A minibinder against a mycobacterial prolyl isomerase, told mutation by mutation

The most distinctive residue of this site is a tyrosine, the only contact residue the target offers from a helix; the rest come from strands and loops. The target is a peptidyl-prolyl cis-trans isomerase from Mycobacteriales, a type of enzyme that speeds the flipping of peptide bonds before proline.

Target sequence: MVTVTPPFSVAETRVHTLQAGSGPVVADTATVSVCYMGVNGRDGSVFDSSYQRGTPVDFPLNSVVPGFQKAIAGQNVGSTVAVAMNSADGYPEGQPGAGILPGDSLVFAIKILDVTG
Starting binder, 70 residues: GRPITIRVPVSKSPKQRKKFEEMKKELMNKYLPGADVDIEPEYDDEDYSDEELEMKLIIAIAIYIFKKNQ

That tyrosine is target Tyr51. Around it lie the nonpolar target residues Met37, Val39, Val107 and Ala109, with Phe8, Arg14, His16 and Val83 further along. The binder lays its first strand beside target residues 1 to 5 and runs its second helix, from about Glu51 to Asn69, across the rest. Its first helix reaches target Leu18 and Gln19.

The structures and the changes in binding described here are all computed; none is measured. Each candidate carries its mutations together on the parent, the best design so far, and replaces it only if predicted to bind better. Otherwise its mutations are dropped.

The first candidate combines Gln16Met, Tyr31Arg and Lys56Tyr. In the parent, Gln16 has no steady contact, Tyr31 rests on target Leu18, and Lys56 lies against target Val2 and Met37. Predicted affinity increases, and all three mutations carry forward. Met16 still touches nothing, Arg31 hydrogen-bonds to the backbone of Leu18 and to Gln19, and Tyr56 covers the same two residues as the lysine did. An aromatic ring probably suits that nonpolar pair better than a charged chain, though the gain cannot be assigned to one mutation.

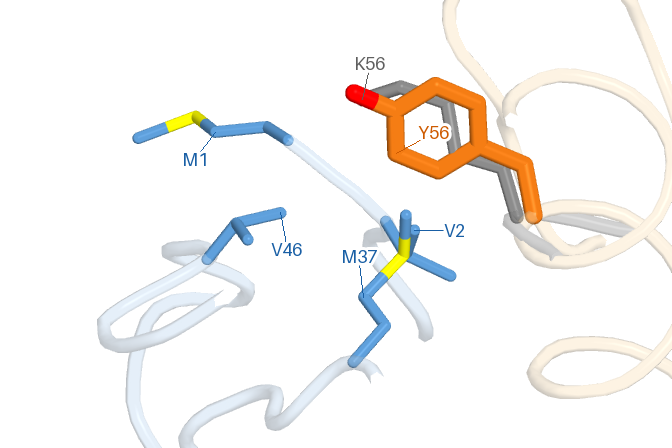
Close-up of Lys56Tyr, with the old side chain in gray, the new one in orange and target Met1, Val2, Met37 and Val46 in blue. Only one of the repeated predictions is pictured each time, with dashes for its possible hydrogen bonds; the text goes by what most predictions agree on, which may be fewer bonds.

Next come Tyr56Leu and Ile59Leu. Tyr56 touches target Val2 and Met37; Ile59 touches those two plus Val39 and Ala109. The candidate is predicted to bind worse, so the parent stays. Leu56 keeps only Met37, while Leu59 gives up Val2 but picks up Val107 and Phe108. Losing cover over Val2 from both positions may be the cost.

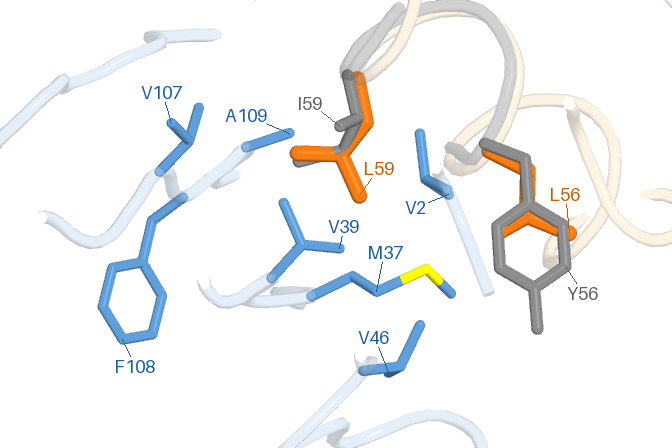
Close-up of Ile59Leu and Tyr56Leu, with target Val2, Met37, Val39, Val46, Val107, Phe108 and Ala109.

Another candidate carries Glu52Lys, Met55Ala and Phe66His. Glu52 sits against target Tyr51. Met55 spans Tyr36, Met37, Tyr51, Ala109 and Lys111. Phe66 fills a patch of Phe8, Arg14, Val15, His16, Ala82, Val83 and Ala84, and its backbone hydrogen-bonds to Arg14. Predicted affinity decreases. Lys52 holds Tyr51 and adds Met37, but Ala55 reaches only Met37 and Tyr51, and His66 keeps just Phe8, Arg14 and Ala84 while adding Val10. The short alanine probably cannot cover what methionine did; how much each mutation costs is unresolved.

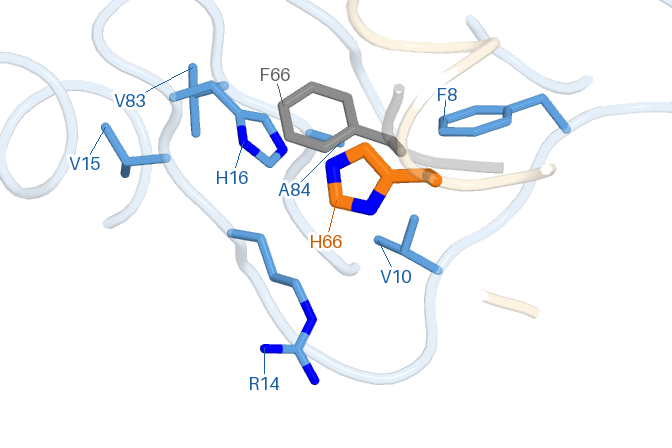
Close-up of Phe66His, with target Phe8, Val10, Arg14, Val15, His16, Val83 and Ala84.

Ile58Val and Phe66Met are tried together. Ile58 touches target Thr80, and Phe66 fills the patch just described. Predicted affinity is about unchanged, and the parent is kept. Val58 adds Leu18 and Ala109 to Thr80. Met66 loses His16, Ala82 and the backbone hydrogen bond but holds the rest, perhaps because methionine is also a large, nonpolar side chain.

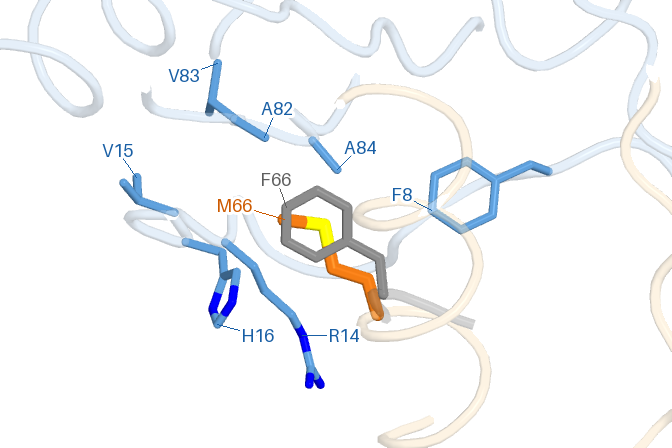
Close-up of Phe66Met, with target Phe8, Arg14, Val15, His16, Ala82, Val83 and Ala84.

Tyr56Leu returns, now with Asn69Glu. Tyr56 lies on target Val2 and Met37, and the backbone of Asn69 hydrogen-bonds to Arg14. This candidate is predicted to bind worse. Leu56 again keeps Met37 and loses Val2. Glu69 forms a salt bridge with Arg14, yet the backbone hydrogen bonds from positions 66 and 69 to that arginine disappear. The new charge pair does not appear to make up for the losses.

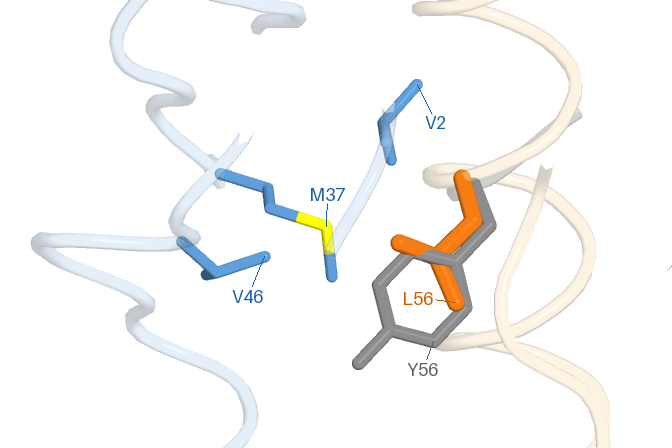
Close-up of Tyr56Leu, with target Val2, Met37 and Val46.

The following candidate has Ile65Gly and Phe66Leu. Ile65 touches target His16, and Phe66 fills its patch from Phe8 to Ala84. The prediction is again for weaker binding. Gly65 touches nothing, and Leu66 keeps only Phe8 and Arg14. Nearby, Arg31 swings from Leu18 and Gln19 to His16. Both mutations remove nonpolar bulk, which likely leaves this end of the helix poorly anchored.

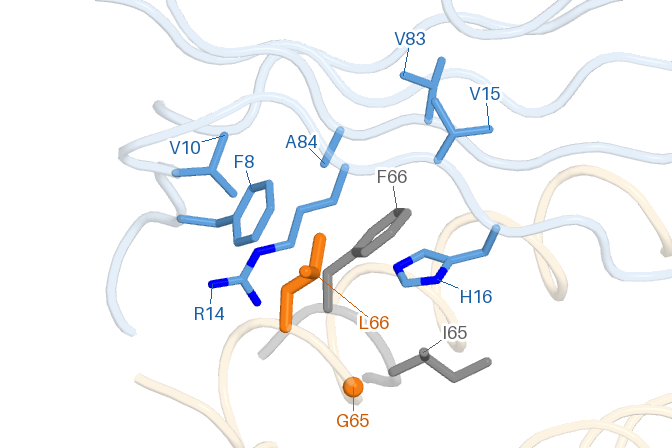
Close-up of Phe66Leu and Ile65Gly, with target Phe8, Val10, Arg14, Val15, His16, Val83 and Ala84.

Ile59His and Phe66Gln put polar side chains at two positions. Ile59 sits among target Val2, Met37, Val39 and Ala109; Phe66 occupies its usual patch. The parent survives, since predicted affinity decreases. His59 actually touches more, adding Gly38, Val107, Phe108 and a hydrogen bond to the backbone of Met37. Gln66 hydrogen-bonds to His16 but loses Val15, Ala82 and Val83. Polar groups in largely nonpolar surroundings probably cost more than these bonds return.

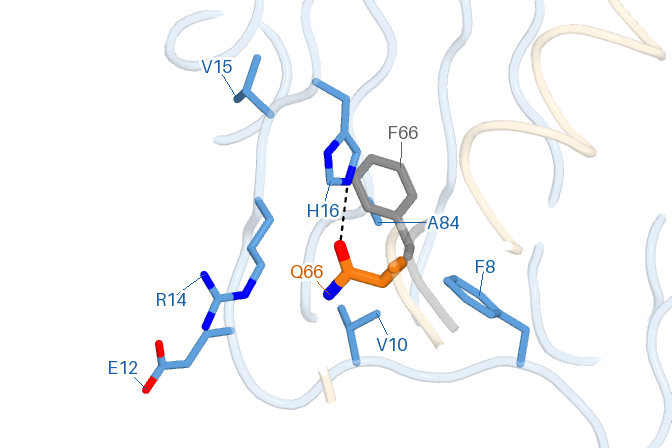
Close-up of Phe66Gln, with target Phe8, Val10, Glu12, Arg14, Val15, His16 and Ala84.

Ile6Gln, Lys30Gln and Arg31Val affect the strand and first helix. Ile6 touches target Val4, Lys30 grazes Gln19, and Arg31 hydrogen-bonds to Gln19 and the backbone of Leu18. Together the three are predicted to bind worse. Gln6 leaves Val4 for slight contact with Thr3 and Thr5, Gln30 gains a hydrogen bond to Gln19, and Val31 rests on Leu18. Trading a nonpolar contact for a polar chain at position 6 may contribute, but nothing separates the three.

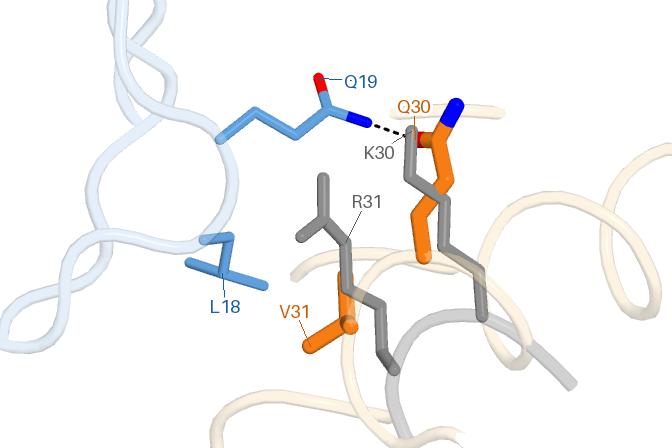
Close-up of Arg31Val and Lys30Gln, with target Leu18 and Gln19.

In the next candidate, Glu51Lys joins Phe66Tyr. Glu51 lies against target Tyr51, and Phe66 fills its patch. Predicted affinity falls. Lys51 still touches Tyr51, whereas Tyr66 keeps only Phe8 and Arg14 and adds Val10, losing His16, Val83 and their neighbors. The ring is retained, so the added polar hydroxyl may be what fits poorly.

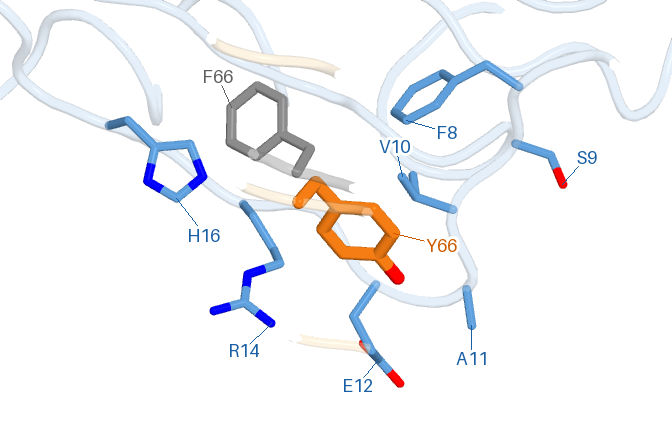
Close-up of Phe66Tyr, with target Phe8, Ser9, Val10, Ala11, Glu12, Arg14 and His16.

Arg31Lys is paired with Phe66Leu. Arg31 hydrogen-bonds to target Gln19 and the backbone of Leu18; Phe66 is as before. The pair is predicted to bind worse than the parent. Lys31 keeps the bond to Leu18 but not the one to Gln19, and Leu66 holds only Arg14, Val83 and Ala84. Leucine is smaller than phenylalanine and likely covers too little.

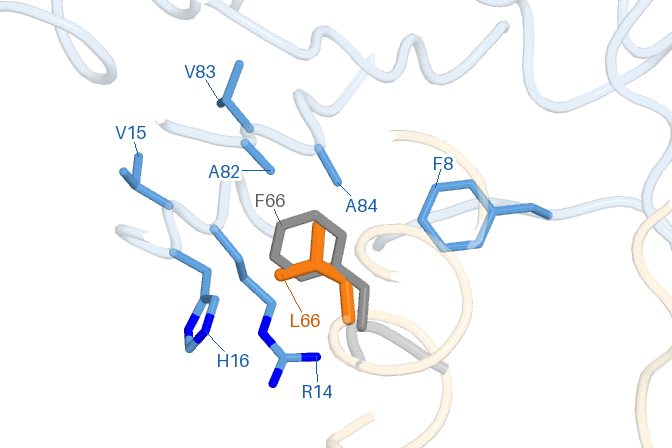
Close-up of Phe66Leu beside target Phe8, Arg14, Val15, His16, Ala82, Val83 and Ala84.

Phe66Leu appears again with Arg7Tyr and Pro9Arg. The backbone of Arg7 pairs with that of target Thr3, Pro9 touches Met1, and Phe66 fills its patch. Predicted affinity decreases once more. Tyr7 keeps the backbone pairing, and Arg9 keeps Met1 while adding a backbone hydrogen bond to it. Leu66 retains only Phe8, Arg14 and Ala84. With the strand contacts intact, the smaller side chain at 66 is the likelier culprit, though this is not isolated.

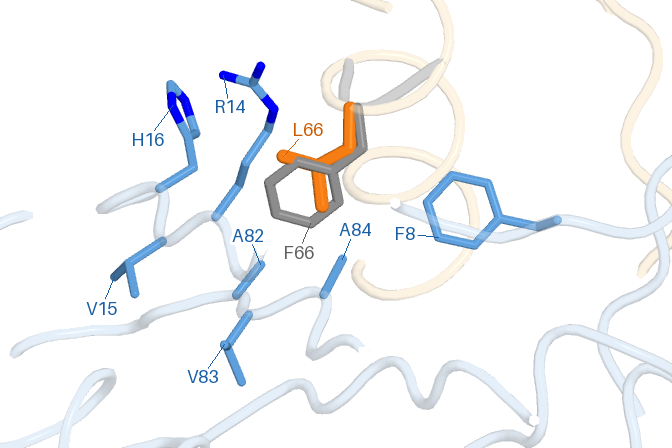
Close-up of Phe66Leu in the candidate with Arg7Tyr and Pro9Arg, with target Phe8, Arg14, Val15, His16, Ala82, Val83 and Ala84.

Thr5Ile and Lys67Gln come next. Thr5 makes only light contact with target Thr3, Val4 and Thr5, and Lys67 touches Val4 and Phe8. This candidate is predicted to bind better and becomes the parent. Ile5 forms a backbone-backbone hydrogen bond with target Thr5, while Gln67 keeps Phe8 alone. The more nonpolar isoleucine may help settle the strand, but the two mutations are not separated.

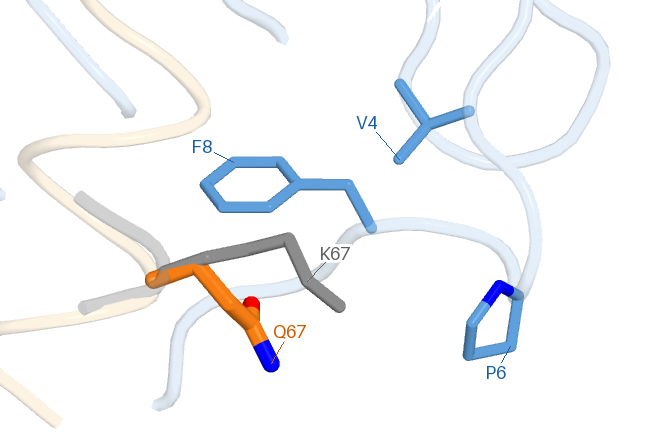
Close-up of Lys67Gln, with target Val4, Pro6 and Phe8.

On this parent, Ile5Val, Arg7Pro and Phe66Leu are combined. Ile5 and Arg7 pair through their backbones with target Thr5 and Thr3, and Phe66 still covers its patch. Predicted affinity drops sharply. The model no longer places the binder with any certainty, so there are no new contacts to compare. Proline, whose backbone is less able to hydrogen-bond, is a plausible cause in a pairing strand.

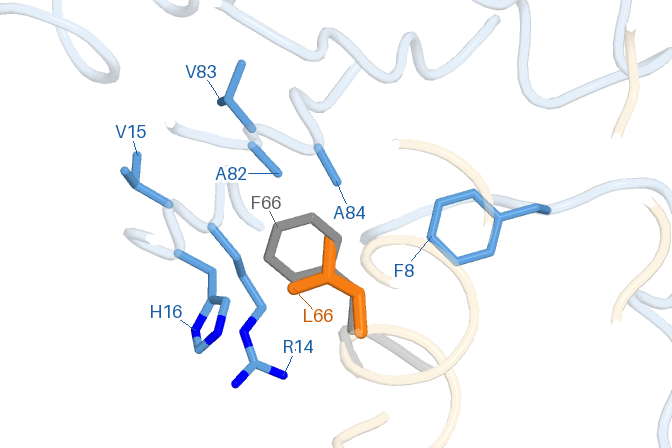
Close-up of Phe66Leu in the candidate with Ile5Val and Arg7Pro, with target Phe8, Arg14, Val15, His16, Ala82, Val83 and Ala84.

Glu51Leu and Ile63Thr are introduced together. Glu51 lies on target Tyr51; Ile63 touches Val4, Phe8 and Val107. The candidate is predicted to bind far worse. Leu51 stays on Tyr51, and Thr63 loses only Val107. Threonine is smaller and more polar, which may hurt here, but such modest contact changes do not account for so large a drop.

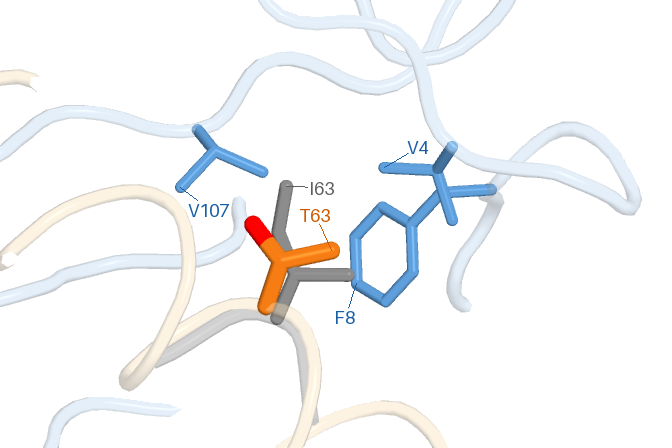
Close-up of Ile63Thr, with target Val4, Phe8 and Val107.

Ile5His, Ile6Phe and Met55Tyr follow. Ile5 pairs with the backbone of target Thr5, Ile6 touches Val4, and Met55 spans Tyr36, Met37, Tyr51, Ala109 and Lys111. Much weaker binding is predicted. Yet His5 keeps its pairing, Phe6 keeps Val4, and Tyr55 keeps every contact while adding Cys35, including a hydrogen bond to its backbone. Ile58 does lose Leu18 and Thr80, but the contacts do not explain the size of the fall.

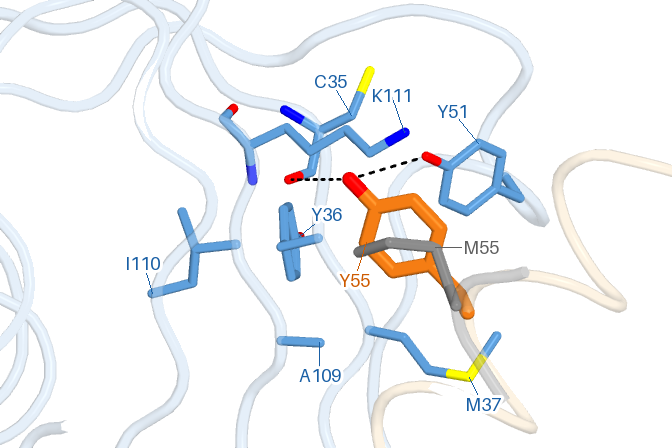
Close-up of Met55Tyr, with target Cys35, Tyr36, Met37, Tyr51, Ala109, Ile110 and Lys111.

Asn29Glu and Arg31Tyr change the first helix. Asn29 has no steady contact; Arg31 lies on target Leu18, hydrogen-bonds to its backbone and reaches Gln19. Predicted affinity increases, and both mutations join the parent. Glu29 still touches nothing, and Tyr31 rests on Leu18 without the hydrogen bonds. A ring may suit Leu18 better than a charged chain; the earlier gain with Tyr31Arg came alongside two other mutations, so it does not contradict this.

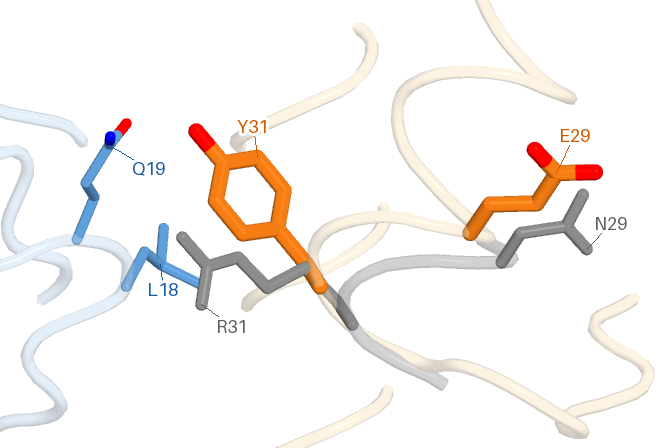
Close-up of Arg31Tyr and Asn29Glu, with target Leu18 and Gln19.

Ile59Phe and Ile63Tyr enlarge two neighbors on the second helix. Ile59 touches target Val2, Met37, Val39, Val107, Phe108 and Ala109; Ile63 touches Val4, Phe8 and Val107. The candidate is predicted to bind far worse, and the parent stands. Phe59 keeps only Val2, Val39 and Val107. Tyr63 loses Val107 but gains a hydrogen bond to the backbone of Pro6. The rings are probably too large for places that isoleucine fills.

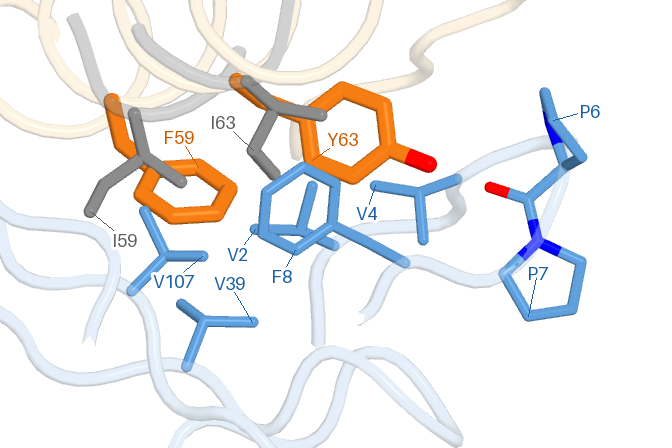
Close-up of Ile59Phe and Ile63Tyr, with target Val2, Val4, Pro6, Pro7, Phe8, Val39 and Val107.

The overall best is therefore the parent that gained Glu29 and Tyr31. It is predicted to bind far better than the starting design, from which it differs by Thr5Ile, Gln16Met, Asn29Glu, Lys56Tyr and Lys67Gln; position 31 has returned to its original tyrosine.

Final binder: GRPIIIRVPVSKSPKMRKKFEEMKKELMEKYLPGADVDIEPEYDDEDYSDEELEMYLIIAIAIYIFQKNQ

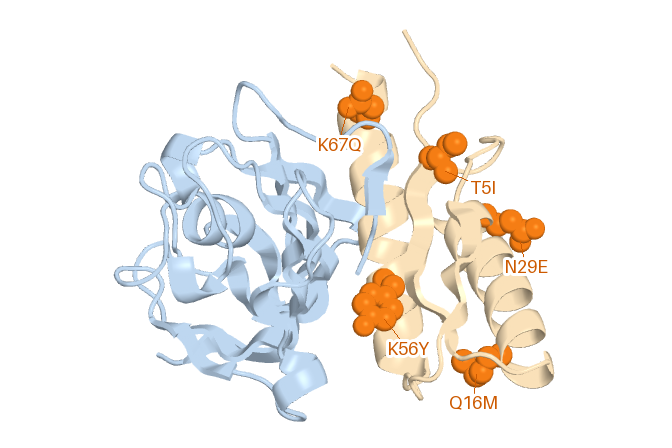
The whole final complex, with the target in pale blue, the binder in pale orange and the side chains that differ from the start as orange spheres.

What this target wants, as far as the predictions show, is a nonpolar second helix held beside a well-paired strand. They favor phenylalanine at 66, over the patch from Phe8 to Ala84: leucine, histidine, glutamine and tyrosine all appear in weaker candidates, and only methionine comes out level, though each was tested with other mutations. They favor isoleucine at 59 and 63, where smaller, polar or ring-bearing replacements accompany losses, and methionine at 55, where neither alanine nor tyrosine does well in combination. Tyrosine looks best at 56, over Val2 and Met37, and is a good choice at 31, over Leu18. On the strand, isoleucine at 5 is favored, and proline at 7 is best avoided. Above all, a new hydrogen bond or salt bridge is no safe trade for lost nonpolar cover: several candidates gain one and are still predicted to bind worse.